# Side-chain chemistry of a minibinder against a Moritella UPF0102 protein

How can a small protein cover a surface that mixes aromatic rings and aliphatic side chains with charges and exposed backbone? Burying nonpolar atoms is generally favorable, but polar groups that lose their water need new partners. This is the problem posed by a site spanning helix, strand and loop on UPF0102 protein NVI5450_2525 from Moritella.

Target sequence: MRTRTLKLKQPRKRGEYFEGIAADFLQRQGLIILARNFACRQGEIDLICQHGASSDVKSTTALPTLVFVEVKYRQYTHYGGAISAIPVTKQRKLRYTAQYYMVRNGINENYTPCRFDVIAIEGSSDNIQWITNAF

Starting minibinder, 63 residues: QPNFGSFFKGFAQYSPKEAAEKLIGFYELNKDSPEEQKKLKQDIEFYREEMKKNGEELDFKLD

The predicted pose of the binder on its target:
Amino acid sequence: MRTRTLKLKQPRKRGEYFEGIAADFLQRQGLIILARNFACRQGEIDLICQHGASSDVKSTTALPTLVFVEVKYRQYTHYGGAISAIPVTKQRKLRYTAQYYMVRNGINENYTPCRFDVIAIEGSSDNIQWITNAF
Amino acid sequence: QPNFGSFFKGFAQYSPKEAAEKLIGFYELNKDSPEEQKKLKQDIEFYREEMKKNGEELDFKLD
Repeated sequence: MRTRTLKLKQPRKRGEYFEGIAADFLQRQGLIILARNFACRQGEIDLICQHGASSDVKSTTALPTLVFVEVKYRQYTHYGGAISAIPVTKQRKLRYTAQYYMVRNGINENYTPCRFDVIAIEGSSDNIQWITNAF
Repeated sequence: QPNFGSFFKGFAQYSPKEAAEKLIGFYELNKDSPEEQKKLKQDIEFYREEMKKNGEELDFKLD
């Protein structure tokens, strides 16, 4: 588990800032944040969330889904162009890291619905796009 | 090993043996990373101890 690998300077805090905005957004959508900045040697996942049943809820209408989230930020100086797709090489790293997270936490991937989402933030915190099942 | 049971009640869990076997797979994939292997070894030892409580032995030498 990554406790803190970077000093809190403005360039590094900028990434943490947008990840915080994404986390708050997802919580308002009803997701539970399970982990932030989970890392292994091969990759890192910005946010890991639960959608659906909570650990505090005894009954649910559906199985909980494990949601792995990539947070992307672009300034308006990039003219608000299309949000770039996640490259295949990064998709492989994210899938490896997700499997690693599940195993490190005892979660049986064979019985756990999971998906990969993107939160895209452009310019300001008010310009958030949530792309489910992005890959 | 904090929180293995309580934080993840809503997700299906591996048995201790299954978890250890999966972790050994990651351990072997990370032979060139002593720091990563150290973390994985700690988790494998946790499940080895859980297996011992049920009379099971993990057939894997860590070192």

All structures and binding outcomes here are computed, not measured. Each design is made from, and compared with, the best one so far, called the baseline. Substitutions always refer to the binder.

## F11W/A12S

What follows from a larger ring and a small hydroxyl side chain in the loop after helix 1?

Result: The design ranks lower and is set aside. Binder W11 keeps the packing partners of phenylalanine and adds a hydrogen bond to the backbone of target P64, while S12 reaches target Y111. Elsewhere, binder F8 leaves target Y101 and binder N30 loses its hydrogen bond to target Y96. These losses may outweigh the local gains.

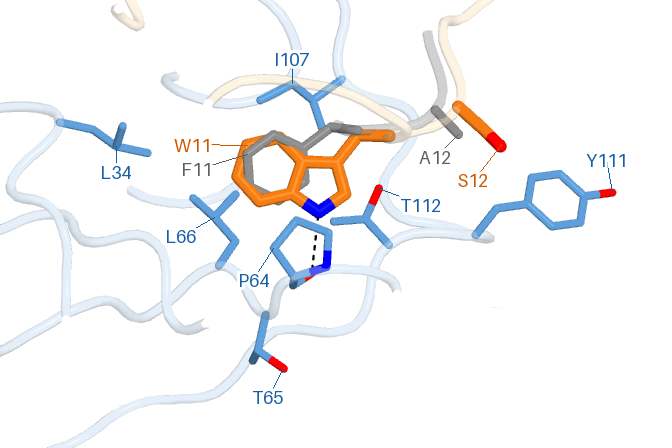
F11W/A12S near target L34, P64 and Y111, with old side chains gray, new ones orange and target residues blue. Each close-up shows one of several predicted models, with close polar atoms joined by dashes; the discussion ignores those that don't recur across predictions.

## A12Y/Y14L

How does this loop respond to gaining a tyrosine at one position and trading another for leucine?

Result: The pair is predicted to be severely damaging, and no reliable pose emerges. In the baseline, binder A12 and Y14 form backbone hydrogen bonds with target N108 and G106, respectively, and the Y14 ring lies along that target loop. Either substitution could upset this close fit.

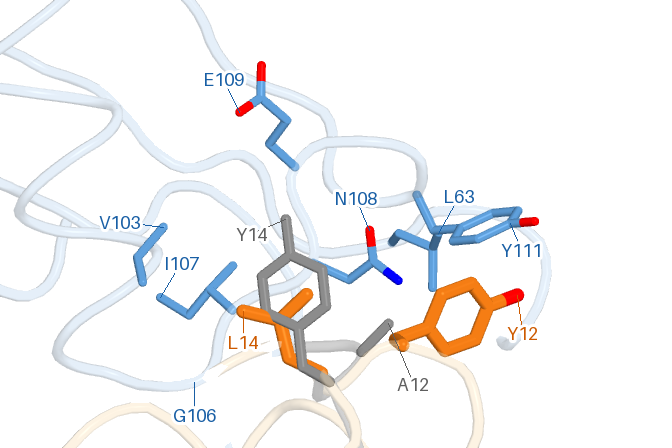
A12Y/Y14L with target V103, G106, I107, N108 and Y111.

## K17R/E36F

What happens when helix 2 exchanges one positive residue for another and helix 3 replaces an acid with phenylalanine?

Result: This is a better predicted binder and becomes the baseline. Binder E36 touched target C40 and hydrogen-bonded to target Y100; F36 instead rests against target C40, R41 and Y100, whose sulfur, long side chain and ring all suit an aromatic neighbor. Binder D43 now supplies a hydrogen bond to target Y100. Position 17 makes no lasting contact either way, so E36F is the likelier contributor, though it is not tested alone.

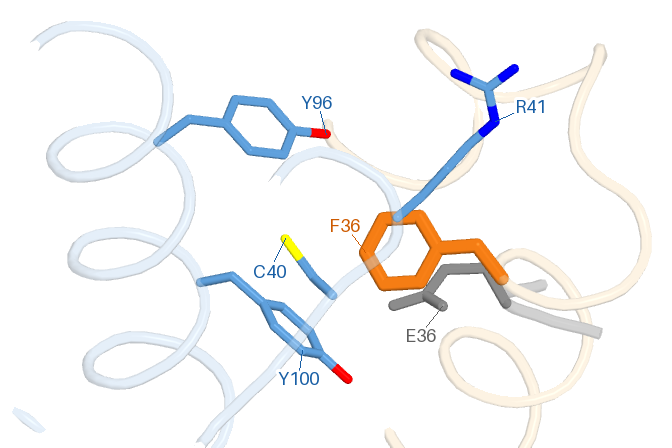
E36F with target C40, R41, Y96 and Y100.

## F7Y/D32N

How does the design fare with a hydroxyl added in helix 1 and a charge removed from the loop after helix 2?

Result: It ranks higher, and both substitutions carry forward. Binder Y7 retains the ring contact with target L34 and adds a hydrogen bond to its backbone, plausibly steadying helix 1. Binder D32 only grazed target R41 in the baseline, so little seems to be lost when N32 finds no regular partner.

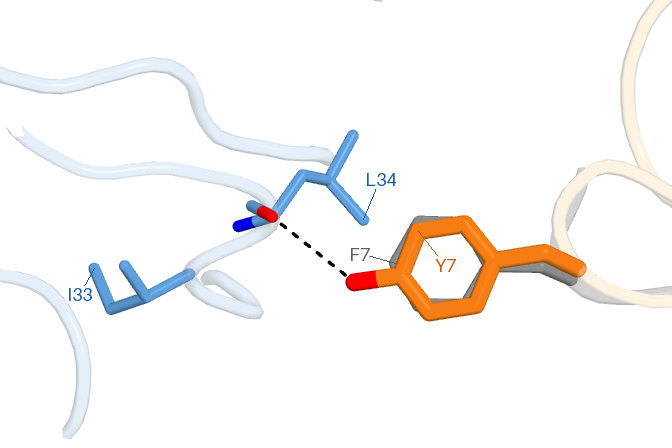
F7Y beside target I33 and L34.

## A12F/Q13S

What comes of enlarging one residue and shortening the next in the loop after helix 1?

Result: The combination is predicted to be damaging. Binder F12 reaches target Y111 but gives up the backbone hydrogen bond to target N108, while position 13 remains marginal. Binder F8 and F11 also lose contact with target N105 and L66, respectively, suggesting that the loop pays a price to accommodate the ring.

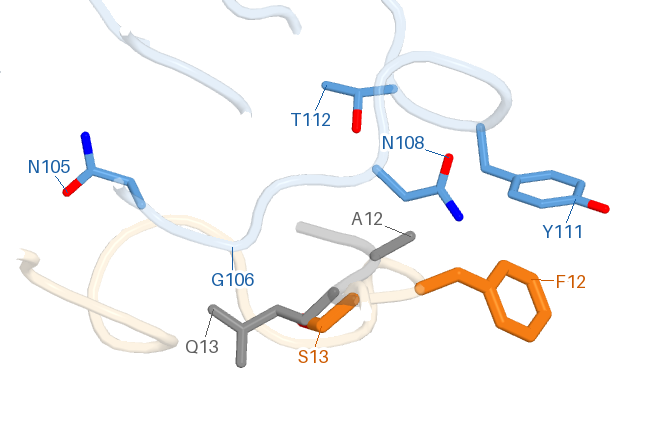
A12F/Q13S with target N105, G106, N108, Y111 and T112.

## F26Y/F36E

Where does a design rank with tyrosine in helix 2 and glutamate restored in helix 3?

Result: It ranks below the baseline. Binder E36 recovers its hydrogen bond to target Y100 but lacks the ring's packing against target R41 and Y100. Binder Y26 keeps most neighbors but loses target Q99. Nonpolar coverage appears more useful here than added polarity, although the two effects cannot be separated.

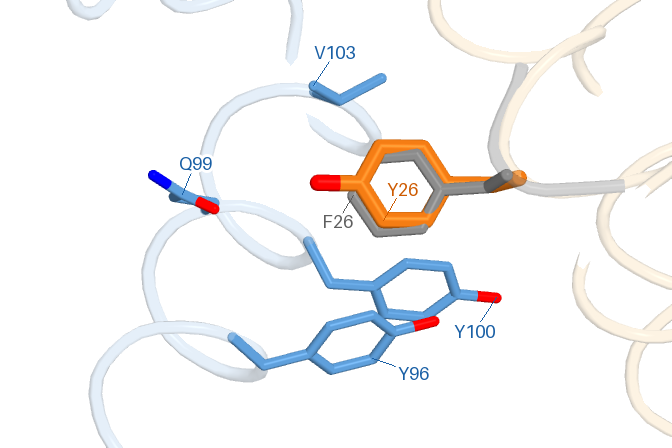
F26Y with target Y96, Q99, Y100 and V103.

## P2L/N3T

What do leucine and threonine do at the binder's N-terminus?

Result: They give a poorer predicted binder. Binder L2 touches target R104 as proline did, but T3 loses the backbone hydrogen bond to target N105, and new packing elsewhere does not compensate. Proline and asparagine often help to start helices, so altered geometry at the beginning of helix 1 is a possible cause.

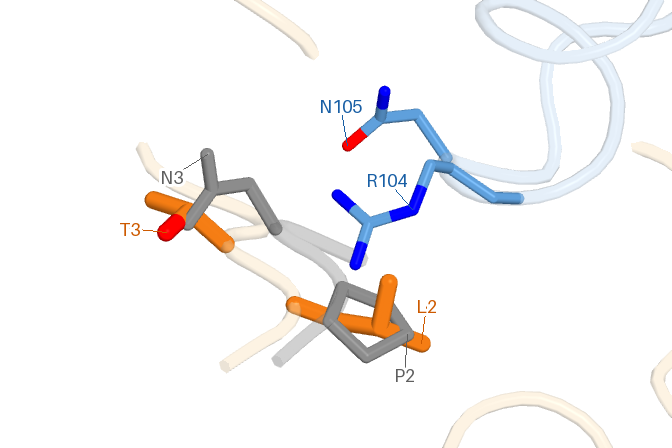
P2L/N3T beside target R104 and N105.

## Y7F/F36E

What if positions in helices 1 and 3 return together to their starting residues?

Result: The design ranks far lower. Binder F7 loses both the hydrogen bond and steady packing with target L34. Binder E36 hydrogen-bonds to target Y100 but no longer covers target C40 and R41. Loosening two separate parts of the interface at once may explain the size of the drop.

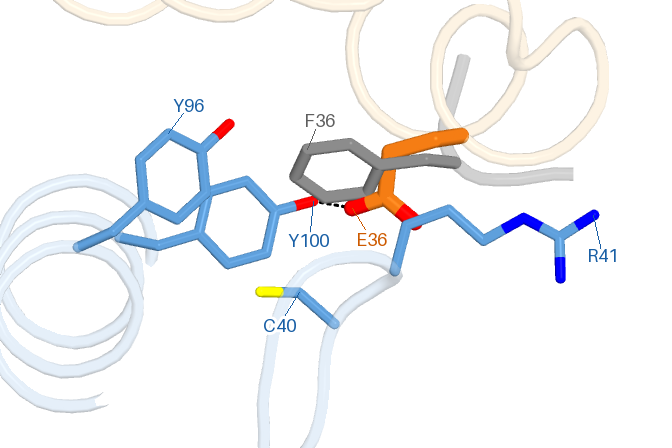
F36E with target C40, R41, Y96 and Y100.

## F11Y/A12P

How do tyrosine and proline affect the loop after helix 1?

Result: The pair is predicted to be advantageous and enters the baseline. Binder Y11 hydrogen-bonds to the backbone of target P64 and exchanges target Q50 and L66 for L63, Y111 and P113. Binder P12, which has no amide hydrogen, loses the backbone bond to target N108 and leans on target Y111. Meanwhile, binder F8 gains target Q50, P64 and T65. Proline may hold the loop in a shape that seats both aromatic rings, but neither substitution can be credited alone.

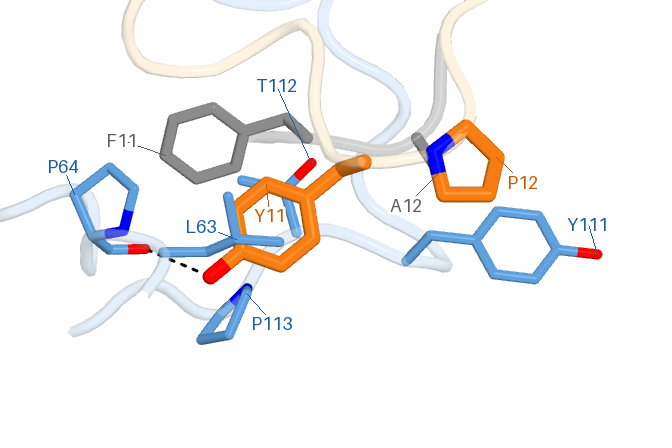
F11Y/A12P with target L63, P64, Y111, T112 and P113, the old binder laid onto the new pose.

## Y7F/Q13D

What is the effect of removing the helix 1 hydroxyl while adding an acid to the following loop?

Result: A poorer predicted binder emerges. In this baseline, binder Y7 lies against target L34 and Q50, without its earlier hydrogen bond. F7 keeps target L34 but trades Q50 for Y101 and I107, and binder D13 settles against target G106. These contacts do not clearly explain the decline.

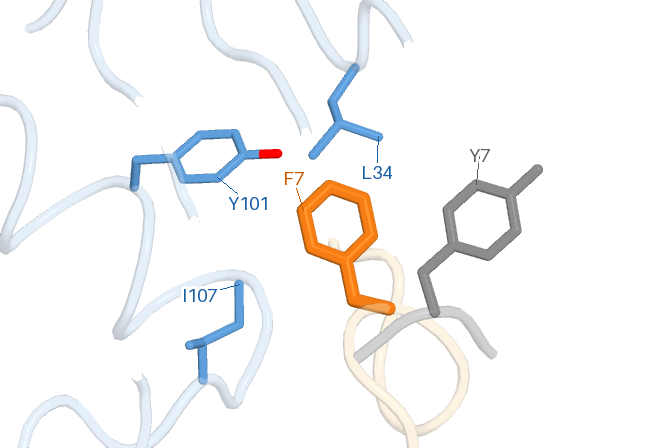
Y7F with target L34, Y101 and I107, the old binder superimposed on the new pose.

## Y7F/Y47F

What if tyrosines in helices 1 and 3 both become phenylalanine?

Result: The change is predicted to be damaging. Binder F47 still touches target R104 but cannot make the hydroxyl's hydrogen bonds to the backbone of target R104 and G106. Binder F7 loses target Q50, and binder F8 shifts away from target Q50, P64 and T65. Either missing hydroxyl could matter.

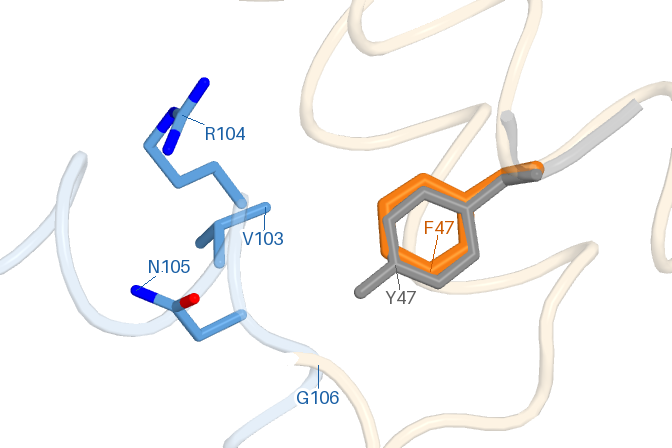
Y47F with target V103, R104, N105 and G106.

## F26I/S33M

How do isoleucine in helix 2 and methionine in the next loop compare with the baseline?

Result: This is a much poorer predicted binder. Binder F26 spread across target Y96, Q99 and Y100, whereas I26 makes no persistent contact. Binder M33 touches target R41 just as serine did. The likely problem is that a shorter, branched side chain cannot reach across the target helix as the ring does.

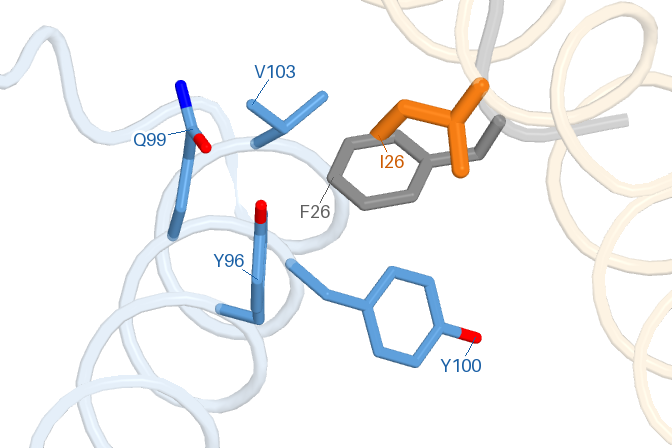
F26I with target Y96, Q99, Y100 and V103.

## P12D/Y14N

What happens with two short polar residues in the loop after helix 1?

Result: The design ranks far lower and cannot be placed on the target with confidence. In the baseline, binder P12 meets target Y111, and binder Y14 covers target V103 and G106 through N108. The replacements offer much less nonpolar surface and probably leave the loop more flexible.

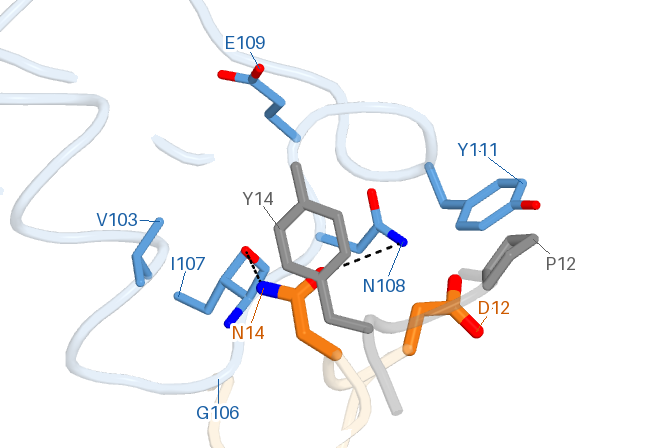
P12D/Y14N with target V103, G106, I107, N108 and Y111.

## F26P/Y47D

What follows when proline enters helix 2 and aspartate enters helix 3?

Result: These substitutions are predicted to be highly damaging, leaving no dependable pose. They remove the rings that met target Y96, Q99, Y100 and R104. Proline may also distort helix 2, and aspartate is probably too short to reach the target backbone as binder Y47 did.

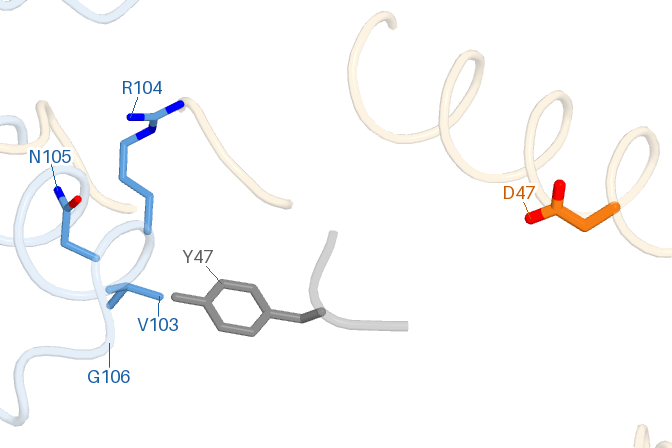
Y47D with target V103, R104, N105 and G106, the variant laid onto the earlier design's pose.

## F26I/F36S

How does the binder fare when phenylalanines in helices 2 and 3 become isoleucine and serine?

Result: It ranks far below the baseline and adopts a different pose. Binder I26 now meets target L34, while S36 only brushes target I32. Both original rings bordered target Y100, so the move suggests that they help fix the binder's position.

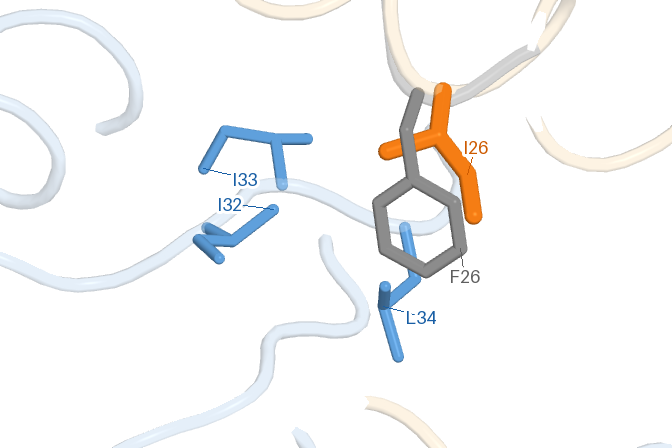
F26I with target I32, I33 and L34, the old binder overlaid on the new pose.

## P12A/N32D

What if both loops between the helices recover a starting residue?

Result: Predicted binding is much poorer. Binder A12 regains the backbone hydrogen bond to target N108 while still touching Y111, and binder D32 forms a salt bridge with target R41. However, binder F8 retreats from target Q50, P64 and T65 to Y101 and N105. Losing proline's influence on loop shape may outweigh the new polar bonds, though N32D could also contribute.

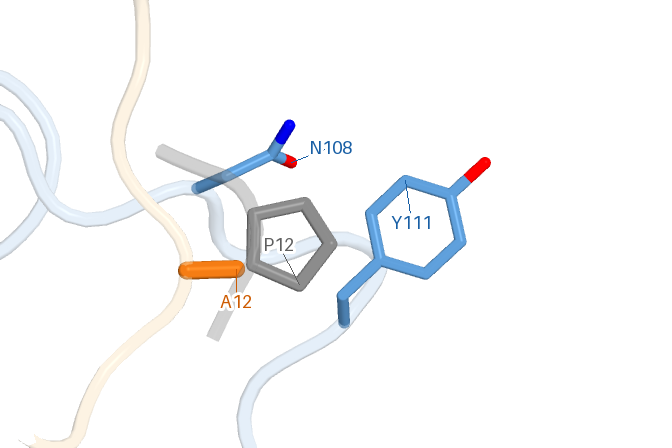
P12A beside target N108 and Y111.

## What this target wants from a binder

The best design overall is the baseline established by F11Y/A12P. It carries F7Y/F11Y/A12P/K17R/D32N/E36F, ranks far higher than the start and has a confidently predicted interface.

Final sequence: QPNFGSYFKGYPQYSPREAAEKLIGFYELNKNSPEFQKKLKQDIEFYREEMKKNGEELDFKLD

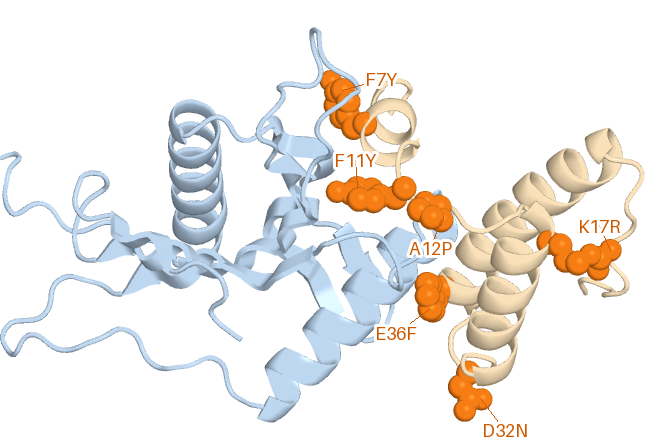
The whole final complex, with the target pale blue, the binder pale orange and side chains that differ from the start as orange spheres.

The predictions favor aromatic coverage around target Y100, with binder F26 extending to target Y96 and Q99 and binder F36 to target C40 and R41. Binder L23 and L40 add nonpolar packing, and D43 forms a salt bridge with target R104, although these three are never varied.

They also favor tyrosine where a ring can pack beside exposed backbone: binder Y11 hydrogen-bonds to target P64, and binder Y47 to target R104 and G106. Binder Y14 covers the target loop around G106, while binder Y7 and F8 meet target L34 and Q50. Alongside Y11, proline appears to be preferred at binder position 12.

Because substitutions come in pairs, individual preferences remain inferences. With that caution, the predictions argue against removing rings at binder positions 14, 26 and 36, dropping hydroxyls at 7 and 47, or placing a bulky aromatic at 12. An extra hydrogen bond or salt bridge does not ensure a better predicted binder when the surrounding packing shifts.